The surface that this nanobody covers is a shallow, mixed patch where the edge of a β-sheet meets a helix, with a glycine-containing loop between them. It belongs to a HicB-like antitoxin domain-containing protein from Alphaproteobacteria. Every structure and every binding outcome described here was computed, and none was measured.

Target: METSMATAYYPAIIERGNDGFGVTFPDLPGCTSFGTSLQDAARNAEEALDGHLNVAAEYGDSIPEPSNLDEIGHHPDVDEVARLLVRVERPGRAVRLNITLDEGLLARIDRVAKNRSGFLAEAARRALQSAGA

Starting nanobody: QVQLQESGGGLVQAGGSLRLSCAASGSTFSINAMGWYRQAPGKEREFVAGILKNGFSDYADSVKGRFTISRDNDTVYLQMNSLKPEDTAVYYCAADTGGPVAFYGYMAYWGQGTQVTVSS

A model of the two together, with the target as the first chain:
Amino acid sequence: METSMATAYYPAIIERGNDGFGVTFPDLPGCTSFGTSLQDAARNAEEALDGHLNVAAEYGDSIPEPSNLDEIGHHPDVDEVARLLVRVERPGRAVRLNITLDEGLLARIDRVAKNRSGFLAEAARRALQSAGA
Amino acid sequence: QVQLQESGGGLVQAGGSLRLSCAASGSTFSINAMGWYRQAPGKEREFVAGILKNGFSDYADSVKGRFTISRDNDTVYLQMNSLKPEDTAVYYCAADTGGPVAFYGYMAYWGQGTQVTVSS
Repeated sequence: METSMATAYYPAIIERGNDGFGVTFPDLPGCTSFGTSLQDAARNAEEALDGHLNVAAEYGDSIPEPSNLDEIGHHPDVDEVARLLVRVERPGRAVRLNITLDEGLLARIDRVAKNRSGFLAEAARRALQSAGA
Repeated sequence: QVQLQESGGGLVQAGGSLRLSCAASGSTFSINAMGWYRQAPGKEREFVAGILKNGFSDYADSVKGRFTISRDNDTVYLQMNSLKPEDTAVYYCAADTGGPVAFYGYMAYWGQGTQVTVSS
């Protein structure tokens, strides 16, 4: 198994909006956050990046390597106010396990989920967050 | 339970325009994020554009300057201009009720899709 470095830095672009600041990640299309202040936007960007990578890993989706910040272009139609590198602890490798579930429950999961593993992992994550873990 | 209904797809010549719309119903209330994805045959589903309740929007690089996302309450629109054959795909509407953070590709609710075909 190749040694994986848990820490990575992804470039993020902060844009001015009407009611505050939005954050996007050029390497992660669809990973977005918003804050009413720059500090809030940056804080929410950390949550967005962490959440996106963990959900992607739980679904088995590929995770792009971060780009170099200085290679990301500037879009003239965007009111960009800042660029930053957002630190993230990359998710651990997936561990294969065997579990037993009620077949009725599993059928319900299959009707709504992209895949079983991703659904169950996200459910567990949410439950742990509710329990303060 | 949120239900999403797309409309506005069809066949159009390269360089033409289409406007997609998607209405959400059955939501208990606050739909924070709405967006559009597309999937061409044999390709992965890709993010096109997303918009938050407060109007903040984001676009895939491949559509910036050509597509405009907008929103009126729980109805989202995608104005697609200067269409190219590579824009041919099934376009899906998606929505989520989460907070100030959105993972548009991992939203909770998805529409059935509407076909957009751009001919040369």

In the starting model, the nanobody's second and third binding loops (CDR2 and CDR3) did most of the work. From CDR2, Phe56 lay across the target's strand residues Glu15, Gly22, Thr24, Thr32 and Phe34, Leu52 and Asn54 also met Phe34, and Asp58 rested on Thr24. From CDR3, Val101 and Phe103 leaned on the target's helix around Asn44, Ala48 and Gly51. Tyr104 paired backbone to backbone with the target's Gly30, and Tyr106 sat among His52, Val55, Ala56 and Tyr59 while hydrogen-bonding to Asp61. The framework residues Phe47 and Lys64 touched the target's Pro29–Gly30 loop and His75.

The first design carried one change, p.Ala102Val in CDR3, and was far less likely to bind than the parent sequence, by the model. Ala102 had only grazed the target's Thr32. With valine there, the model could not settle on a docked arrangement, and the contacts do not say why so small a gain in bulk mattered. The starting nanobody remained the parent sequence.

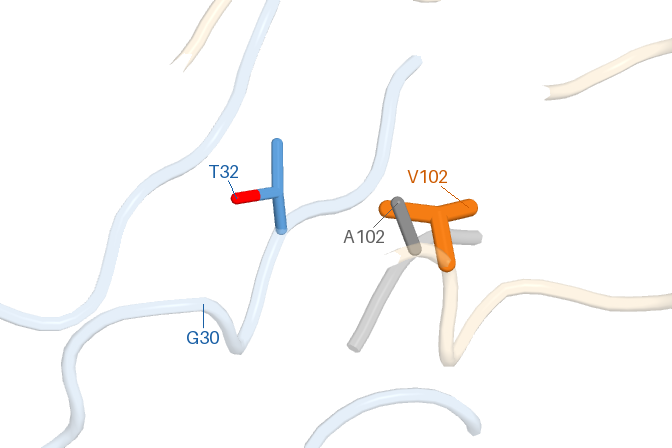
p.Ala102Val beside the target's Gly30 and Thr32, with the old side chain in gray, the new one in orange and the target in blue. Only one of the repeated predictions is pictured each time, with dashes for its possible hydrogen bonds; some don't hold up in repeat predictions, and the text doesn't count them.

The next design combined three CDR3 changes, p.Tyr104Gln, p.Gly105Ile and p.Tyr106Leu. The predicted effect was strongly negative, and the parent sequence stayed. Both tyrosines had been in contact with the target, Tyr106 through packing and a hydrogen bond to Asp61, whereas Gly105 had made no steady contact. Two aromatic rings were lost together, which may have contributed, but the three changes cannot be separated.

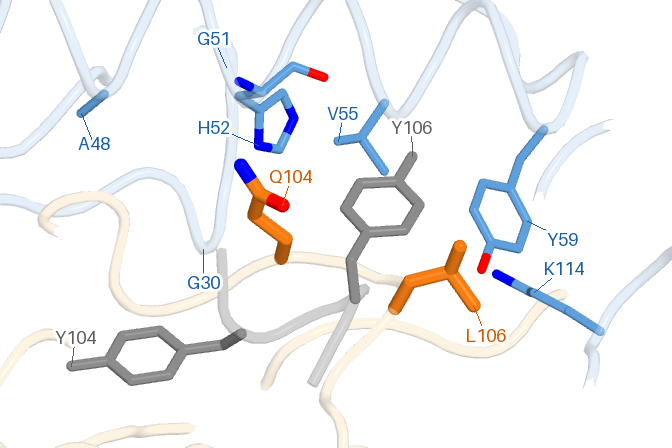
p.Tyr106Leu and p.Tyr104Gln laid onto the earlier pose, near the target's Gly30, His52, Val55 and Tyr59.

Another CDR3 trio followed: p.Pro100Leu, p.Tyr104Thr and p.Tyr106Gly. This design was far inferior to the parent sequence by the score and was set aside. Pro100 had made only marginal contact with the target's Phe34, while the two tyrosines had held Gly30, Thr32 and the helix. Glycine has no side chain with which to replace Tyr106, a likely part of the problem, though not one isolated here.

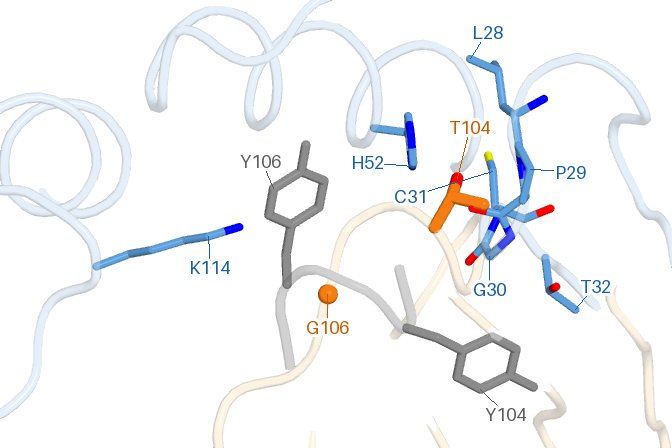
p.Tyr106Gly and p.Tyr104Thr laid onto the earlier pose, near the target's Gly30, Thr32 and His52.

p.Ala102Val then returned in the company of two CDR2 changes, p.Ser57Ala and p.Asp58Thr. This design was predicted to bind more tightly than the parent sequence and replaced it. Thr58 kept Asp58's place against the target's Thr24 without its negative charge, Ala57 gave up a slight contact with Glu15, and Val102 now paired backbone to backbone with Thr32. Removing a negative charge near the target's Glu15 may have helped, but no variant separated the two CDR2 changes.

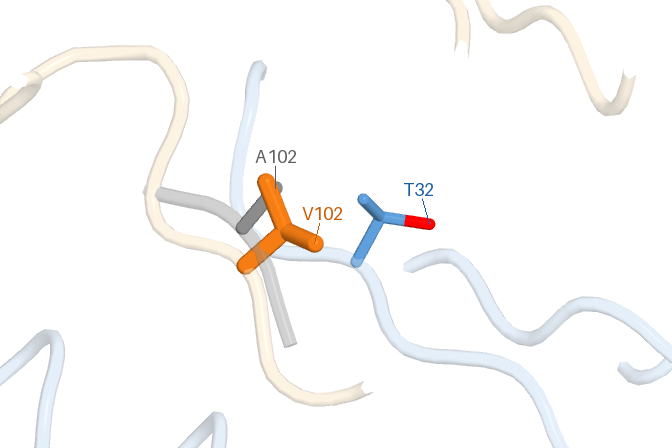
p.Ala102Val beside the target's Thr32.

To this new parent sequence, p.Ala108Asp was added at the far end of CDR3, and the modelled interaction got stronger. The change was carried forward. Ala108 had made no steady contact, whereas Asp108 formed a salt bridge with the target's Arg126, a natural match of opposite charges. The whole pose also shifted: Val102 settled against Asn44 and Glu47, and Val101 exchanged its contacts there for a backbone hydrogen bond with Phe34. The gain may therefore not belong to the salt bridge alone.

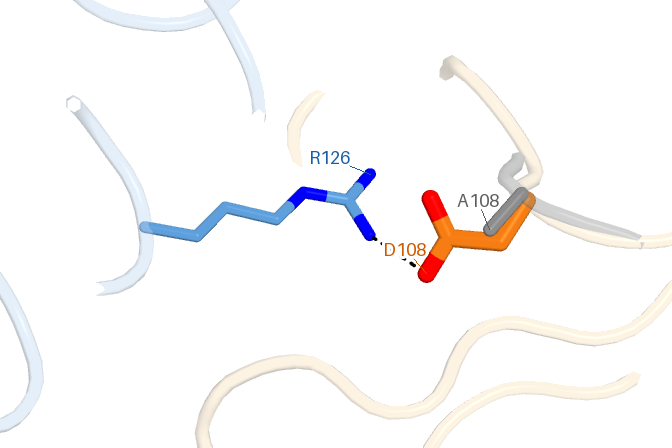
p.Ala108Asp near the target's Arg126, with the old binder laid onto the new pose.

p.Thr58Ile, p.Gly98Gln and p.Phe103Arg came together in the next design, which was predicted to bind much more weakly, leaving the parent sequence unchanged. Phe103 had rested on the target's Gly30, Thr58 on Thr24, and Gly98 had brushed Arg126. No reliable placement emerged for the variant. Exchanging an aromatic ring for a charged chain at position 103 is one plausible cause among three.

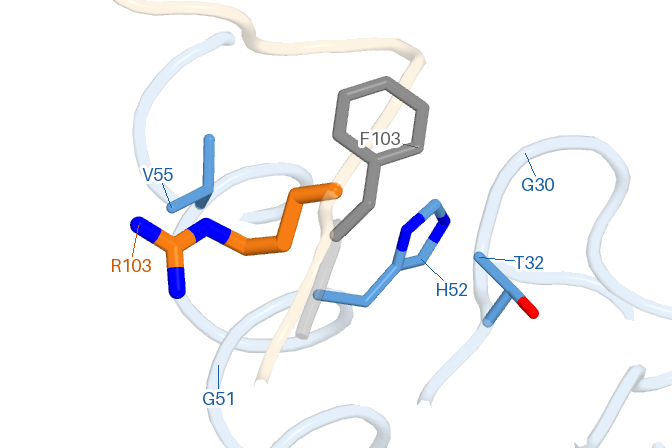
p.Phe103Arg near the target's Gly30, Thr32, Gly51, His52 and Val55.

With p.Thr97Leu alone, the predicted effect was neutral, and the parent sequence was kept. Thr97, in CDR3, had made only a glancing contact with the target's Arg126, and Leu97 made none. Around it, the binder's Asp96 and Asp108 both lost their salt bridges with Arg126, while Asp108 found the target's Lys114 instead. That new pairing of opposite charges may have offset some of the loss.

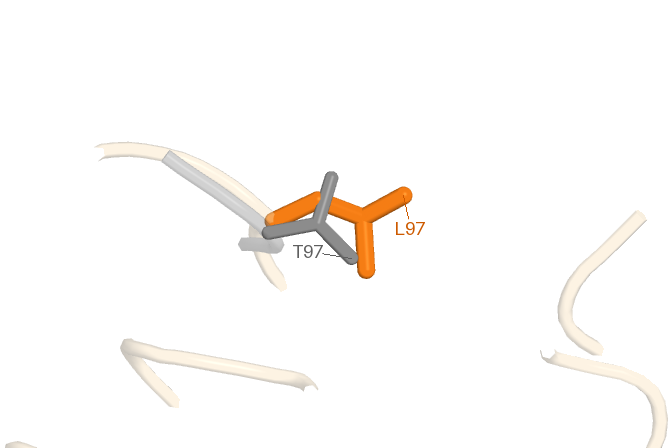
p.Thr97Leu in CDR3, with no target residue close enough to be drawn.

A design with p.Leu52Tyr, p.Val102Glu and p.Tyr106Phe was much less likely to bind, by the model, and was not carried forward. Val102 had nestled against the target's Asn44, Glu47 and Ala48, and Tyr106 had hydrogen-bonded to Asp61. Glu102 would have brought a negative charge towards Glu47, and Phe106 has no hydroxyl group. Either could have hurt, but the result belongs to all three changes.

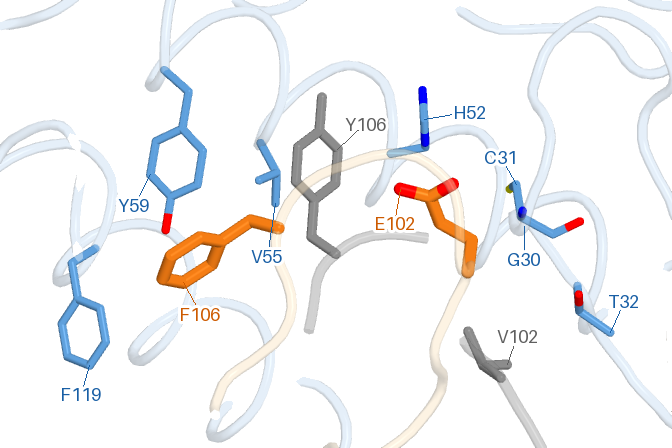
p.Tyr106Phe and p.Val102Glu laid onto the earlier pose, near the target's Thr32, His52, Val55 and Tyr59.

p.Val102Ala, tested by itself, made the modelled interaction weaker, and the parent sequence stood. Ala102 kept a backbone hydrogen bond with the target's Thr32 but lost the packing on Asn44, Glu47 and Ala48. The shorter side chain probably could not fill the space that valine had occupied.

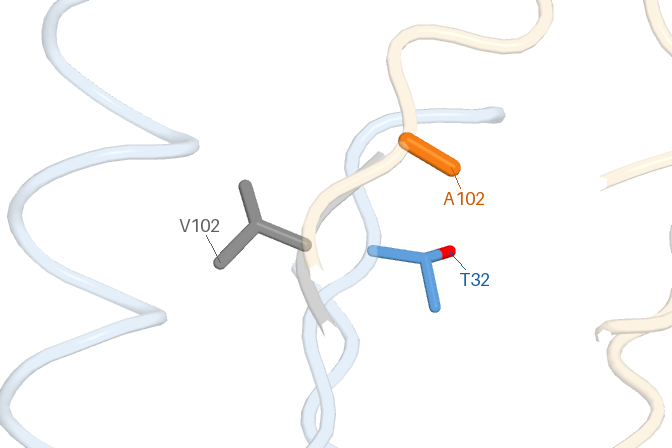
p.Val102Ala near the target's Thr32, with the old binder laid onto the new pose.

Next came p.Ala57Met, p.Phe103Tyr and p.Asp108Met in one design, which was far inferior to the parent sequence by the score and went no further. Tyr103 still met the target's Gly30 and Thr32, and Met57, like Ala57, made no steady contact. Met108, however, only skimmed Phe119, Glu122 and Arg126 where Asp108 had formed a salt bridge. The lost charge may have contributed, but the trio leaves that open.

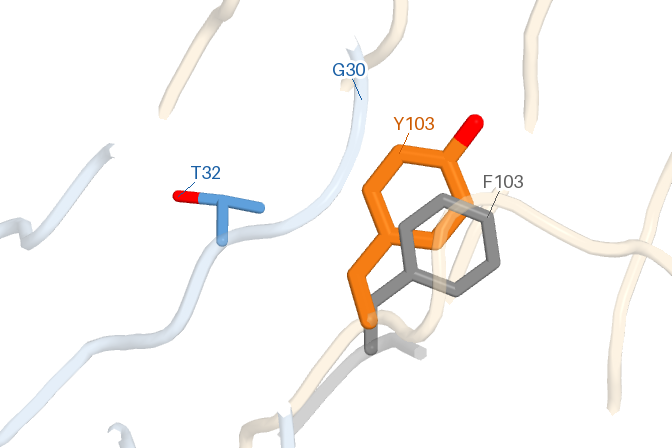
p.Phe103Tyr near the target's Gly30 and Thr32.

p.Gly105Ser was a single, small change in the middle of CDR3, and its predicted effect was strongly negative. The parent sequence did not change. Gly105 had lightly touched the target's Gly30, Cys31 and His52, and Ser105 still reached two of them, but the pose shifted and Val102 lost its hold on Asn44 and Glu47. Even a small side chain may have been too large for this spot.

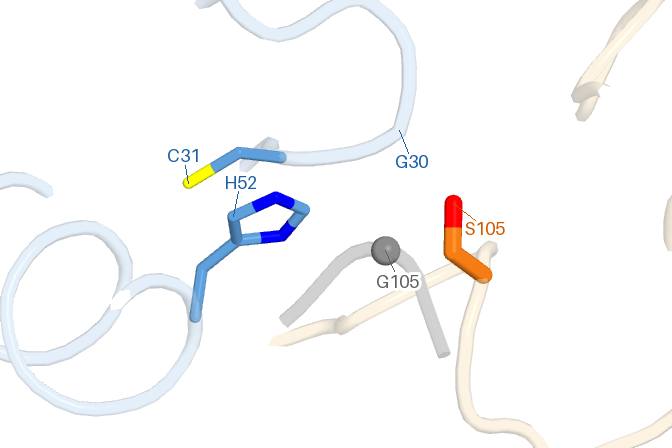
p.Gly105Ser near the target's Gly30, Cys31 and His52.

The design bearing p.Tyr106Arg was predicted to bind much more weakly than the parent sequence, which was retained. Tyr106 had packed among the target's His52, Val55, Ala56 and Tyr59 and bonded to Asp61, and Arg106 kept none of this. Arginine could in principle have paired with Asp61, but it lacks an aromatic ring to rest on the helix, which may be why the site emptied. The pose moved as well, bringing the binder's Glu44 close to the like-charged Asp61.

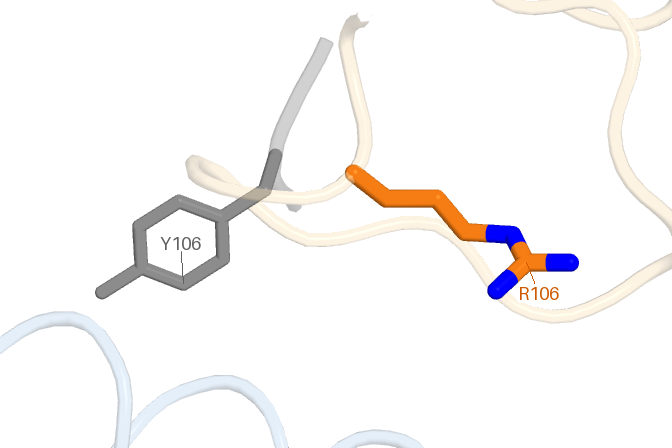
p.Tyr106Arg with the old binder laid onto the new pose and no target residue close enough to be drawn.

p.Phe103Ile also stood alone, and it too was inferior by the score, though by a smaller margin, so the parent sequence held. Phe103 had covered the target's Gly30 and shared a backbone hydrogen bond with Thr32. Ile103 turned up against Gly51 and His52 instead, in a shifted pose. Isoleucine is greasy but not flat and aromatic, which may explain the poorer fit.

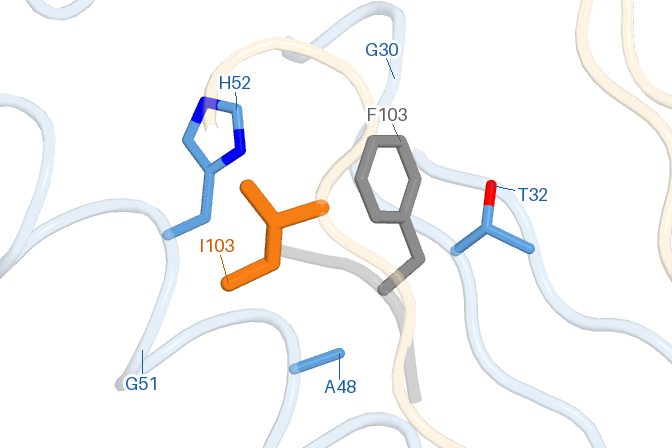
p.Phe103Ile near the target's Gly30, Thr32, Ala48, Gly51 and His52.

With p.Val102His, the design was less likely to bind, by the model, and the parent sequence remained in place. His102 scarcely reached the target's Thr32 and lost Val102's contacts with Asn44, Glu47 and Ala48, while Phe103 came away from Gly30. A larger, more polar ring was probably a poor substitute for compact valine.

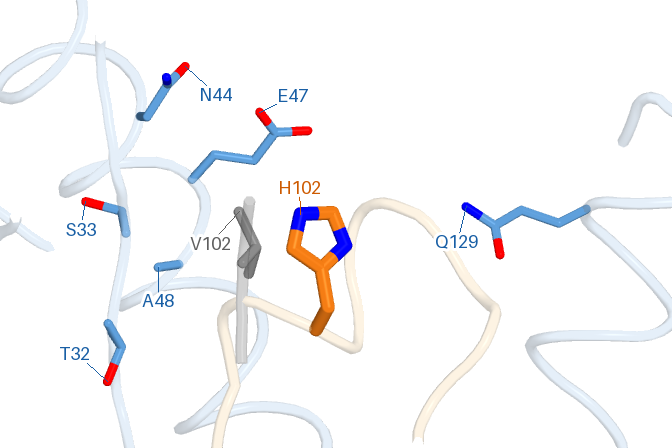
p.Val102His near the target's Thr32, Asn44, Glu47 and Ala48.

p.Asp96Ser, at the start of CDR3, weakened the modelled interaction greatly and was not kept. Asp96 had formed a salt bridge with the target's Arg126, which uncharged Ser96 could not do. That cannot be the whole story, because p.Thr97Leu had lost the same bridge at little predicted cost. Here the pose also shifted, and Thr58 and Val102 lost contacts.

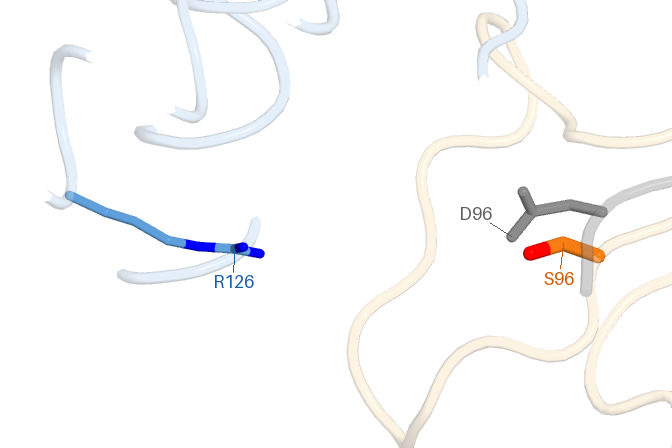
p.Asp96Ser near the target's Arg126.

p.Ala33Val, in CDR1, gave a design superior to the parent sequence by the score, and it became the new parent sequence. Neither Ala33 nor Val33 touched the target steadily, and the salt bridges from Asp96 and Asp108 to Arg126 both disappeared from the model. The contacts do not explain the gain. An effect within the nanobody itself is possible but was not shown.

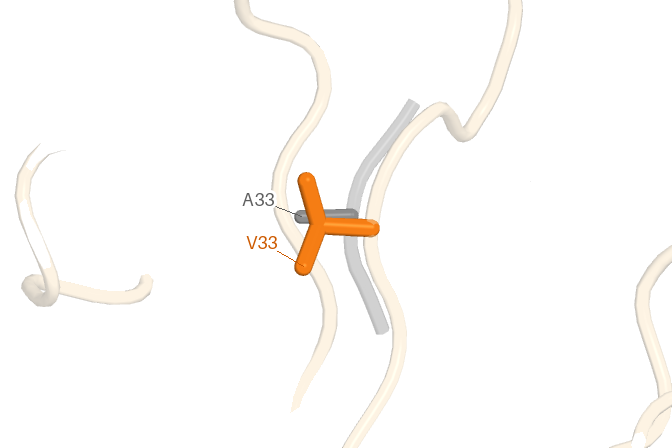
p.Ala33Val in CDR1, with no target residue close enough to be drawn.

That design was the best overall, and was predicted to bind far more tightly than the starting nanobody. It carried p.Ala33Val, p.Ser57Ala, p.Asp58Thr, p.Ala102Val and p.Ala108Asp.

Best design: QVQLQESGGGLVQAGGSLRLSCAASGSTFSINVMGWYRQAPGKEREFVAGILKNGFATYADSVKGRFTISRDNDTVYLQMNSLKPEDTAVYYCAADTGGPVVFYGYMDYWGQGTQVTVSS

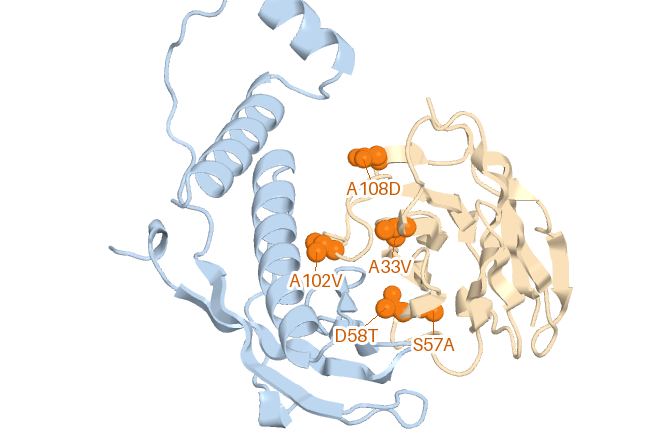
The whole complex, with the target in pale blue, the binder in pale orange and the side chains that differ from the start shown as orange spheres.

What the predictions favored for this target was a CDR3 that fitted closely between the glycine loop and the helix. Position 106 called for tyrosine, which could both pack on the helix and hydrogen-bond to Asp61. Arginine failed there alone, and leucine, glycine and phenylalanine failed in combinations. Position 103 suited phenylalanine better than isoleucine, while arginine and tyrosine were tried only alongside other changes. Position 105 was best left as glycine. Tyr104 was replaced only in failed combinations, so keeping it is the cautious choice.

Position 102 favored a compact, greasy valine over alanine or histidine once the CDR2 changes were present, yet the same valine did poorly in the starting nanobody, so its value depended on its surroundings. In CDR2, Phe56 and Asn54 covered the strands throughout and were never tested, and threonine at 58 was favored only as part of a group.

Acidic residues at 96 and 108 suited the positively charged Arg126, but the best model lacked both salt bridges, so their charge seems more dependable as a choice than any one pairing. The predictions advise against removing Tyr106's ring, adding a side chain at 105 or trading Val102 for something smaller or more polar.